Student: The target is a MarR family transcriptional regulator from Pseudomonadota.

Target sequence: MPNEKRDLSDETVTAWARLVRISQAVLSKVEADLKAADLPPLSWYDALLELERARPDGLRPYQLQERMLLAQYNMSRLTDRLAKAGYIEREDCSDDGRGQILKIDSAGRGLLQRMWPVYRKAIAAHFAEKLDTDETAALSRMLIKLR

Starting binder, a 76-residue minibinder: MRTLDEIKSKVPKEYHDDKESYNAYILGMIIQLIVNDPSISDEEIKSSLIDFYKDSGQDIEKAIIRFERLLAYKNQ

A model of the two together, with the target as the first chain:
């Protein structure tokens, strides 16, 4: 009997839909908690944290984009807003082809310190408290297969 | 607006042993208060930044540079 069918099972389609829908819903709740605390979007925290980890050398925009948790469609807009707000410095090279180096400013480090308690509480409320230790570990193992 | 002493009293203990972390917390608070207060005057912004940089033993010129950048940001 030939089995040439590669149809997706109902369980597979359901798991796919849940992955997409729930990840977006959880992120939206985290963003709402930050906004309610008069804090910037999570993408600002994400960028600043990676630049903090890269001190003192900093990162080029493409390196920052590769390291960030959240996908960014317009890195120039994000980095412009962070620089104008005073949270990062941009160092231009006079040489062609080097581009910019992004470095976190002291004010940016202060923003990380203030955002973390709210962000941590949001992760706890909307994600961590919904799962026990075994479920968290199992989820992490399953998700890494999808990298 | 909160005084510098009030802000300093709120710095978490975990930042007290590292001067850069301590100063970063205070500066971040000052900037947040400025950004979140649409009625704050230019003079109050400037004096708040100068007071912080004097108190922390940092270069006052940094306060002026940050004041100008923050005004540009608020006016966009």
């Amino acid at each position: 009997m030939p089995n040439e069918k590669r149809d997706l099972s109902d369980e597979t389609v359901t798991a796919w839909a849940r992955l997409v829908r729930i990840s977006q819903a959880v992120l939206s709740k985290v963003e709402a908690d930050l906004k309610a605390a008069d804090l910037p979007p999570l993408s600002w925290y994400d960028a600043l944290l990676e630049l903090e980890r890269a001190r003192p050398d900093g990162l080029r925009p493409y390196q920052l984009q590769e390291r960030m948790l959240l996908a960014q469609y317009n890195m120039s807009r994000l980095t412009d807003r962070l620089a104008k707000a005073g949270y990062i410095e941009r160092e231009d090279c006079s040489d062609d082809g080097r581009g910019q180096i992004l470095k976190i400013d002291s004010a940016g480090r202060g923003l990380l310190q203030r955002m973390w308690p709210v962000y941590r509480k949001a992760i706890a409320a909307h994600f961590a408290e919904k799962l026990d230790t075994d479920e968290t570990a199992a989820l992490s193992r399953m998700l890494i297969k999808l990298r | 607006m909160r005084t510098l002493d009030e802000i300093k009293s709120k710095v978490p203990k975990e930042y007290h042993d590292d001067k850069e972390s301590y100063n970063a917390y205070i500066l971040g608070m000052i900037i947040q208060l400025i950004v979140n207060d649409p009625s704050i005057s230019d003079e109050e912004i400037k004096s708040s930044l100068i007071d912080f940089y004097k108190d922390s033993g940092q270069d006052i010129e940094k306060a002026i540079i940050r004041f100008e950048r923050l005004l540009a940001y608020k006016n966009q």

Tutor: Every structure and binding effect here is a computed prediction, and none is a measurement.

Student: The first step is Q32W with R66N. Binder Q32 rests against target R114, while binder R66 forms a salt bridge with target D105 and a hydrogen bond to the G86 backbone. What happens to affinity?

Tutor: Predicted affinity falls sharply, and no reliable bound structure emerges. Tryptophan may be too bulky, or asparagine too short to reach arginine's partners.

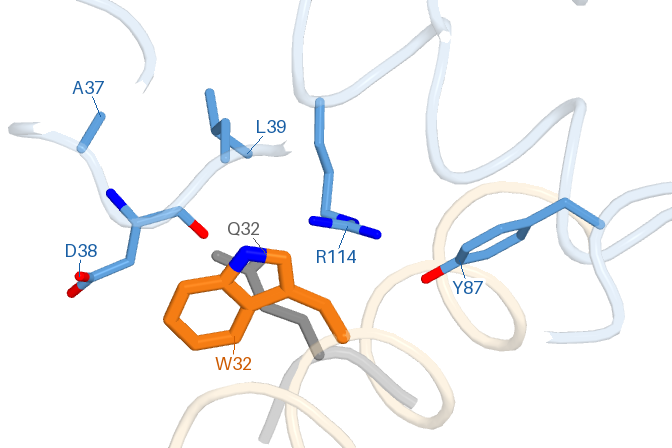
Q32W with target D38, Y87 and R114; close-ups show the old side chain in gray, the new one in orange and target residues in blue. These views use one predicted model apiece and draw its polar contacts as dashes; a bond that most other predictions lack is treated as absent in the text.

Student: Next are L27F and G28V, in the binder's second helix. L27 lies against target S106 and A107, and G28 has a backbone hydrogen bond to target R114. True or false: these swaps boost affinity.

Tutor: False; predicted affinity drops steeply, with no convincing placement on the target. Both swaps add bulk, which may hold the two helices apart.

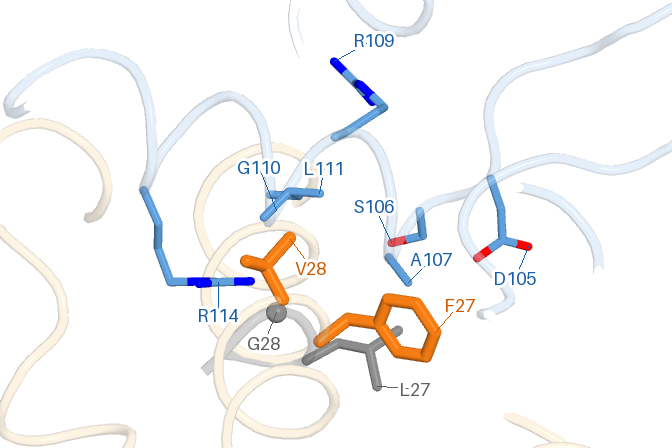
G28V and L27F with target S106, A107, G110 and L111.

Student: Characterise the outcome of Y25F with Q32E. Binder Y25 touches target Q113 and R114, with a backbone hydrogen bond to Q113, and Q32 touches R114.

Tutor: Predicted binding is essentially unchanged, so we keep the starting design. F25 retains the Q113 contacts and E32 still meets R114, but binder F25 and M29 both lose touch with that arginine. Glutamate is about the size of glutamine, which may explain why it fits.

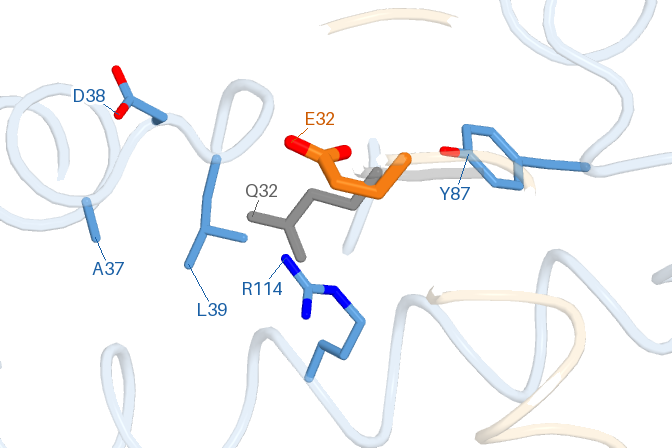
Q32E with target D38, Y87 and R114.

Student: Now E20K, Q32F and R69E. Binder E20 pairs with target R55 and R109, Q32 touches R114, and binder R69 pairs with target E89 and hydrogen-bonds to the A83 backbone. Does this cost us anything?

Tutor: Yes, a great deal of predicted binding is lost, and the complex becomes uncertain. The charge reversals could turn attraction into repulsion, though the phenylalanine may contribute too.

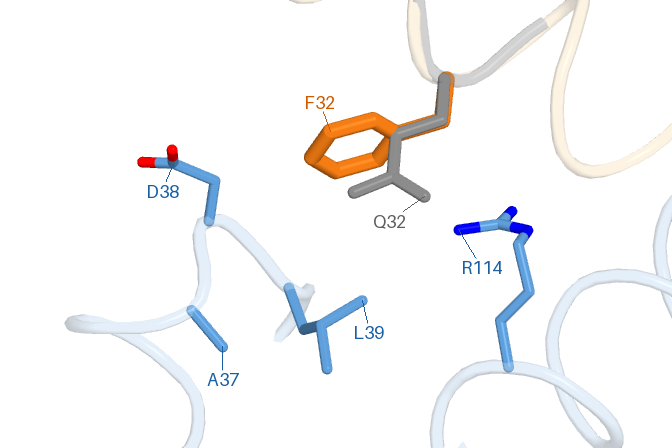
Q32F with target D38, L39 and R114.

Student: Binder Y15, in a loop, leans on target Q113, and Q32 on R114. True or false: relative to the best design so far, Y15Q with Q32M favors binding.

Tutor: False; it is predicted to disfavor binding strongly, leaving no dependable arrangement. Losing either the ring's packing surface or glutamine's polar tip could be responsible.

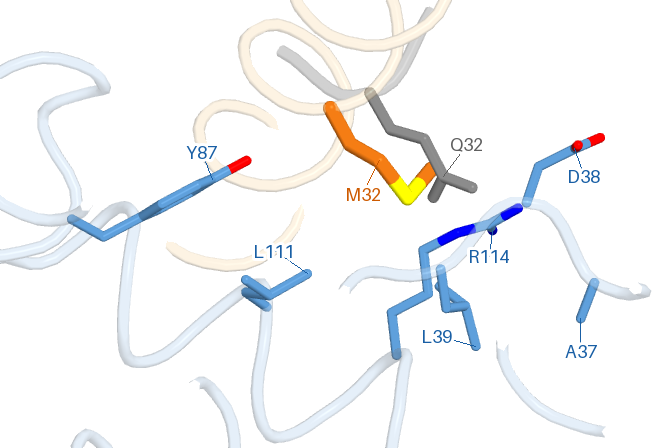
Q32M with target Y87, L111 and R114.

Student: What happens to affinity with G28A and E61S? Binder G28 has that backbone bond to target R114, and binder E61, in the fourth helix, has no lasting target contact.

Tutor: Predicted affinity rises sharply, and this becomes the best design so far. A28 nestles against target G110 and L111, and binder Q32 also reaches L111. Binder E20 loses target R55, S21 loses Q113 and A24 loses R109, while S61 makes no lasting contact. Alanine's methyl plausibly fills the space over the target's glycine and steadies the binder helix, although its effect is not separated from E61S.

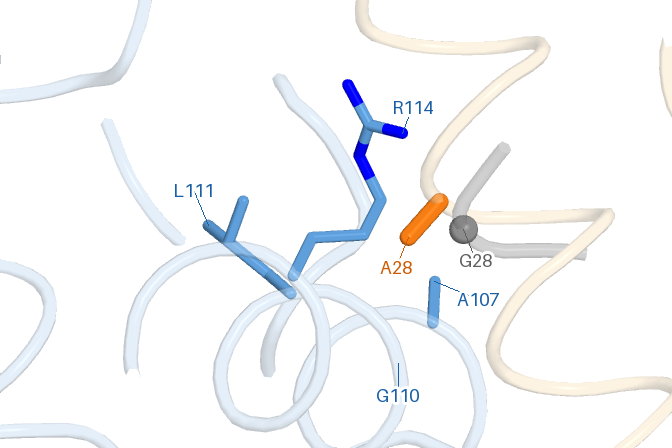
G28A with target A107, G110, L111 and R114.

Student: On that new design, take Y25L and R66F. Binder Y25 lies against target Q113 and R114, and R66 still bonds to D105 and G86. True or false: affinity goes up.

Tutor: False; predicted affinity goes far down, with no trustworthy complex. Leucine lacks tyrosine's flat face, and phenylalanine's side chain cannot make arginine's polar bonds. Either could matter.

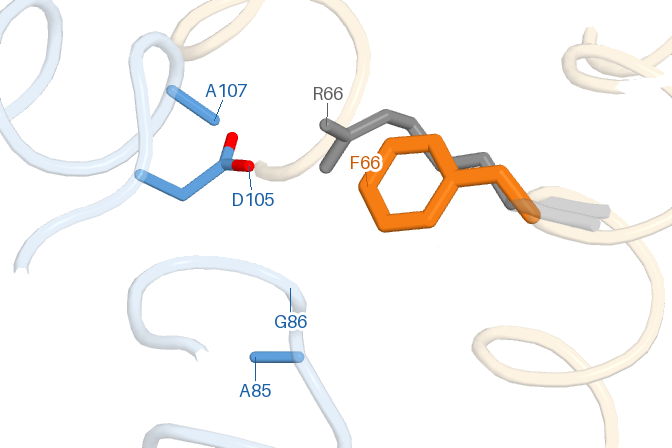
R66F with target A85, G86 and D105.

Student: Characterise R69A with Y73E. Binder R69 pairs with target E89 and bonds to the backbone of A83 and I88. Binder Y73 sits among target W44, R81, K84 and A85.

Tutor: Predicted binding is severely impaired, and the binder finds no clear position. Glutamate might seem suited to the target's R81 and K84, but their long carbon chains, together with W44, probably welcome a ring. R69's bonds are removed too.

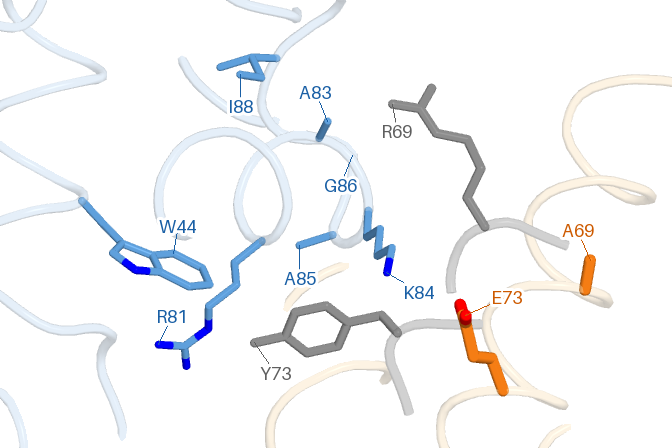
Y73E and R69A with target W44, R81, A83 and K84.

Student: Do K19E, A28G and R66V cost us anything? Binder K19 has no regular partner on the target, A28 fits against G110 and L111, and R66 holds D105 and G86.

Tutor: Yes, predicted binding suffers heavily, and the bound structure is unresolved. Glycine gives up the methyl, but the starting design docks with glycine there, so the other changes probably contribute.

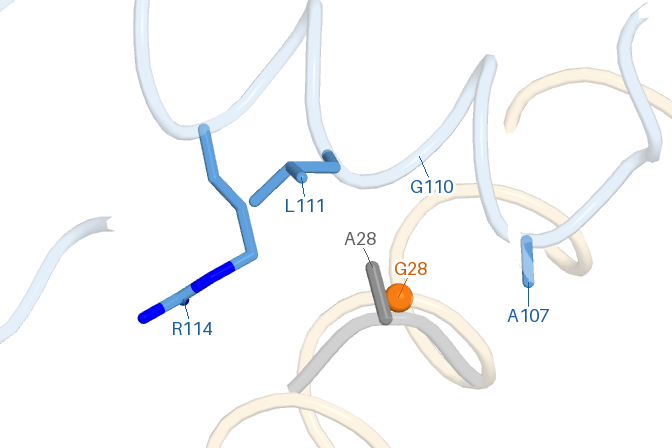
A28G with target G110, L111 and R114.

Student: Next come D51N, R66V and L70V. Binder D51 has no steady contact, R66 holds target D105 and G86, and L70 touches target A85. True or false: these favor binding over the best design so far.

Tutor: False; predicted binding is much weaker. Neither N51 nor V66 engages the target steadily, and V70 forms a backbone-to-backbone hydrogen bond with target K84. Binder R69 switches from E89 to D105, and Q32 loses L111. The short valines may let the fourth helix shift to a poorer fit.

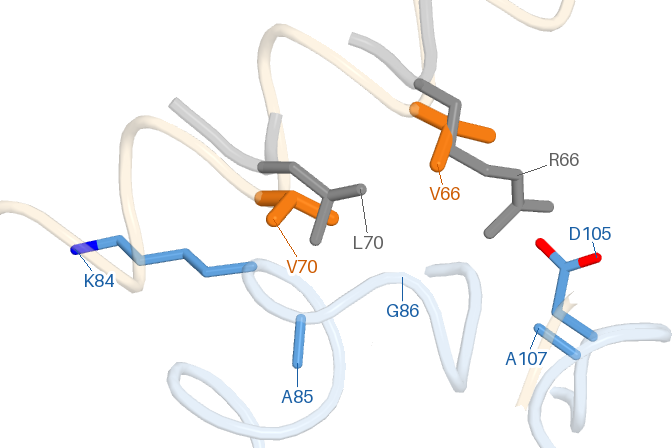
R66V and L70V with target K84, A85, G86 and D105.

Student: What happens to affinity with E20I and Y73N? Binder E20 pairs with target R109, and Y73 lies among W44, R81, K84 and A85.

Tutor: Predicted affinity falls a long way, without a credible complex. Isoleucine cannot form the salt bridge, and asparagine probably covers too little of the patch that tyrosine occupies.

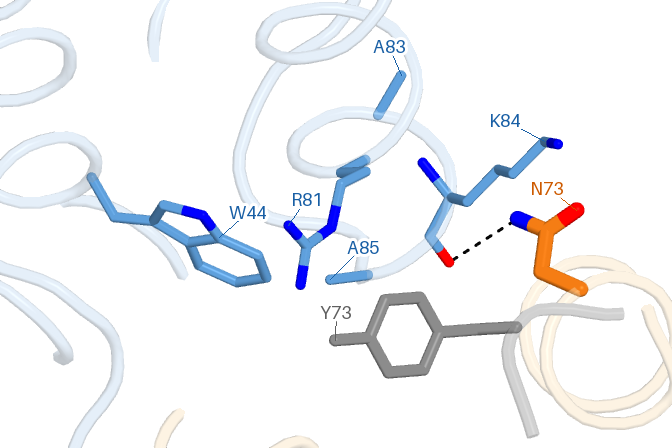
Y73N with target W44, R81, K84 and A85.

Student: Now D42E and R66Q. Binder D42, in the third helix, has no stable target contact, and R66 bonds to target D105 and G86. True or false: these boost affinity.

Tutor: True, predicted affinity goes up, and both swaps join the best design so far. Q66 hydrogen-bonds to the backbone of target A85. Binder R69 gives up its bonds to A83 and I88 and, along with binder A72, settles against target K84. E42 still has no stable contact, though it could act indirectly. So the D105 salt bridge is dispensable here. Glutamine may offer a balance of reach and polarity that asparagine, valine and phenylalanine lack.

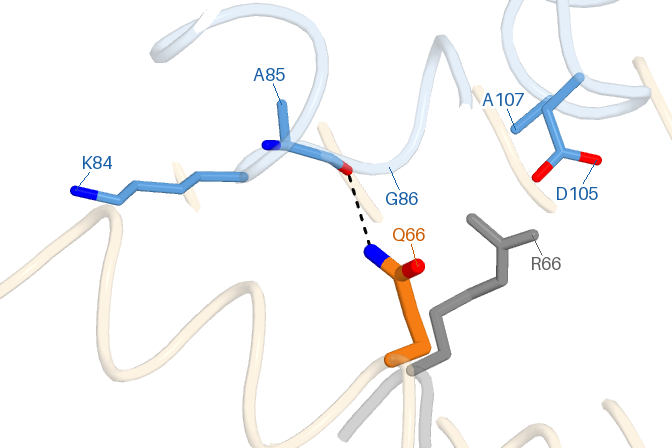
R66Q with target K84, A85, G86 and D105.

Student: Characterise Y15S with L70I. Binder Y15 rests on target Q113, and L70 on target A85.

Tutor: Predicted binding is badly impaired, with no reliable docking. Serine removes the ring, as glutamine did earlier. Isoleucine, like valine, branches close to the backbone and may fit poorly against A85. Either could explain it.

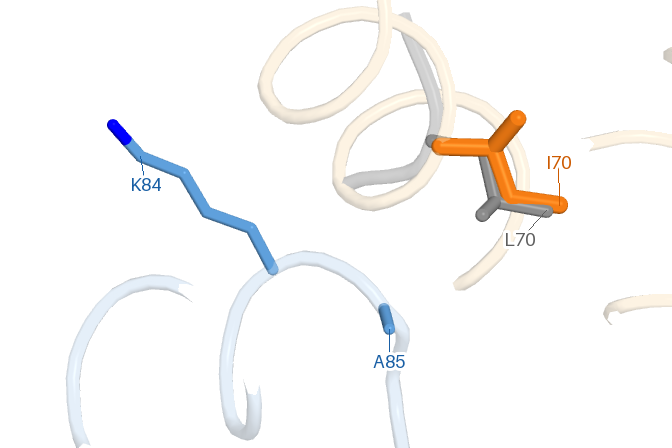
L70I with target K84 and A85.

Student: Do A24T, Y25F and Q76N cost us anything? Binder A24 grazes target S106, A107 and G110, Y25 lies on Q113 and R114, and the terminal Q76 brushes D80, R81 and K84.

Tutor: Yes, the predicted loss is large, and the binder's placement is unclear. Y25F is tolerated alongside Q32E in the starting design, so one suspect is threonine crowding the target's helix, but this step does not isolate it.

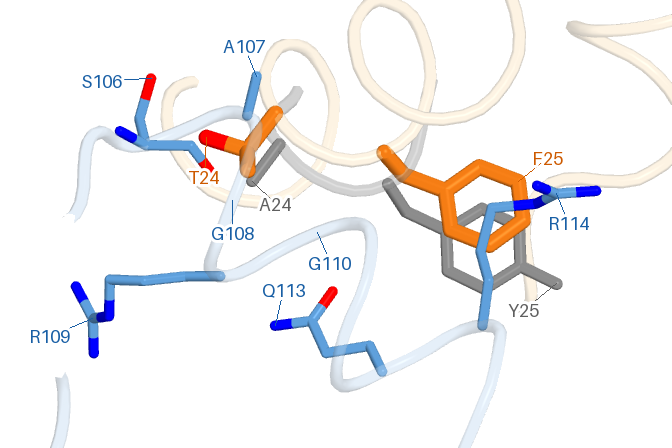
Y25F and A24T with target S106, G110, Q113 and R114.

Student: Neither binder T3 nor F67 consistently touches the target. True or false: T3S with F67Y favors binding relative to the best design so far.

Tutor: False; predicted binding stays about level, so the swaps are not kept. Binder Q76 gains a hydrogen bond to target D80 and contact with K84, to no evident benefit. Both swaps are conservative and stay off the interface, which probably explains the small effect.

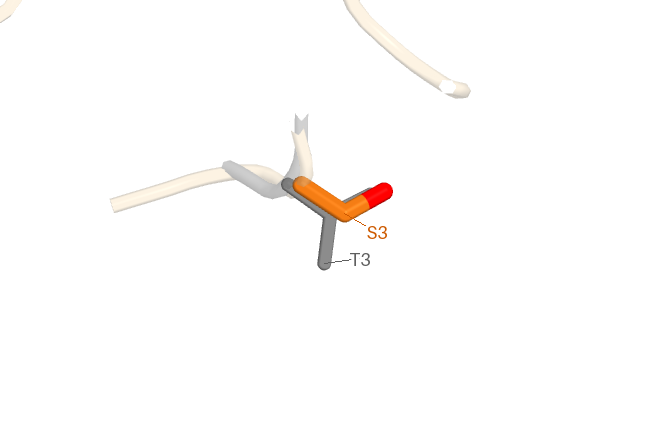
T3S, with no target residue near enough to be drawn.

Student: What happens to affinity with I7L, V35I and F67Y? None of these binder residues has a persistent target contact.

Tutor: Predicted affinity rises, and all three are carried forward. I35 just reaches target A85, while L7 and Y67 remain off the interface. So light a touch hardly explains the gain; better packing within the binder is a possibility.

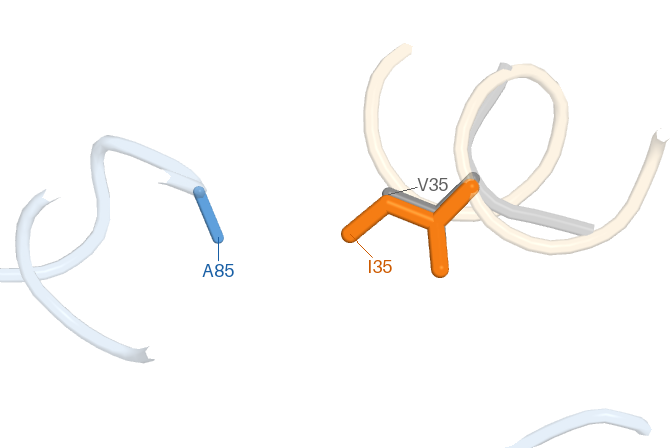
V35I with target A85.

Student: Next are A28V, I31L and Q76E. Binder A28 fits against target G110 and L111, I31 against A85 and Y87, and Q76 skims R81. True or false: these boost affinity.

Tutor: False; predicted affinity goes far down, despite new contacts. V28 adds target A107, while L31 keeps Y87 but loses A85. E76 pairs with target R81 and K84 but sits near the like-charged D80. Binder Q32 and Q66 bond to the backbone of target D38 and K84 respectively, and I35 presses on A85. However, binder Y25 loses Q113 and R114, and M29 loses R114. Valine may wedge the helices apart, which would also fit the G28V step.

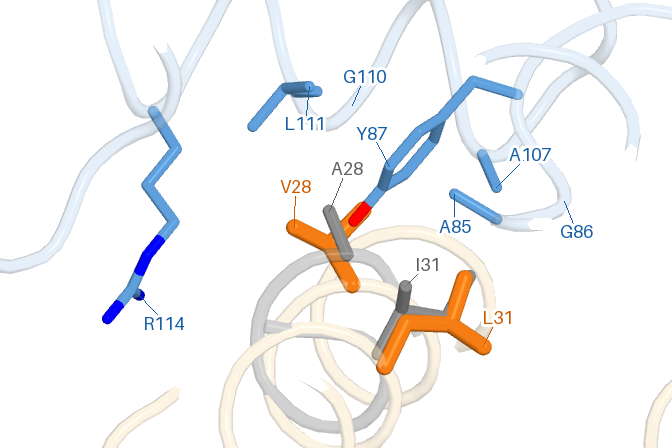
A28V and I31L with target A85, Y87, G110 and L111.

Student: Characterise Y25M, A28G and Y73Q. Binder Y25 touches target Q113 and R114, and A28 touches G110 and L111. Y73 lies among W44, R81, K84 and A85 and hydrogen-bonds to R81.

Tutor: Predicted binding is greatly impaired, and no well-defined complex remains. Two rings and a methyl disappear together, so lost packing is the likely cause.

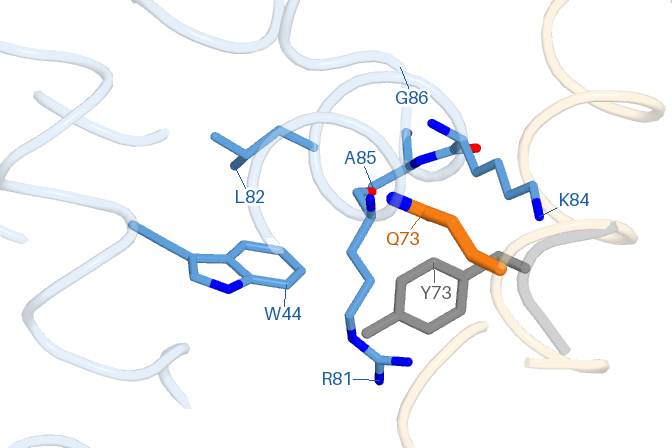
Y73Q with target W44, R81, K84 and A85.

Student: Which design is best overall?

Tutor: The one carrying I7L, G28A, V35I, D42E, E61S, R66Q and F67Y. It is predicted to bind far better than the start, with a confidently modelled interface.

Final sequence: MRTLDELKSKVPKEYHDDKESYNAYILAMIIQLIINDPSISEEEIKSSLIDFYKDSGQDISKAIIQYERLLAYKNQ

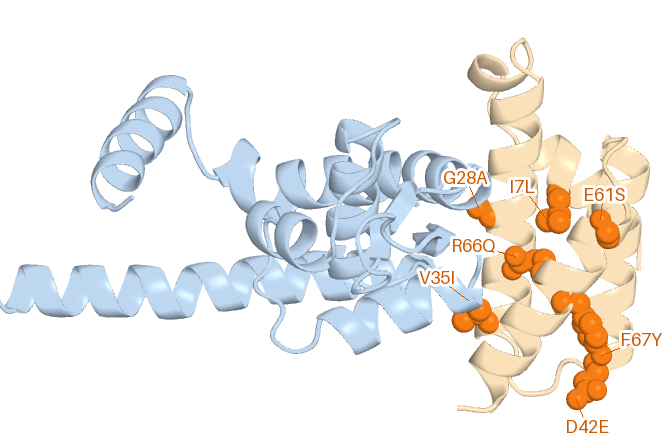
The final complex, with the target in pale blue, the binder in pale orange and side chains that differ from the start as orange spheres.

Student: What does this target want from a binder?

Tutor: The predictions favor close packing by the binder's second and fourth helices. Since the swaps come in groups, preferences at single positions are inferences.

In the second helix, they favor small side chains at 24 and 28, with A24 against target S106 and A28 against G110 and L111. Around these, binder L27 covers target A107, I31 covers A85 and Y87, and M29 meets R114. Rings at binder 25 and loop position 15 lie on Q113, with Y25 also on R114. Polar residues suit the edge: binder Q32 touches target P40 and hydrogen-bonds to Y87, and N36 bonds to the D38 backbone.

In the fourth helix, they favor glutamine at 66, bonding to the target's A85 backbone, and leucine at 70, resting on that same residue. Binder R69 and A72 lie against K84, and Y73 spans W44, R81, K84 and A85.

The predictions argue against bulk or branching at 24 and 28, valine or isoleucine at 70, large hydrophobic residues at 32, charge reversals at 20 and 69, and losing the rings at 15, 25 and 73. They favor preserving the snug fit over adding salt bridges.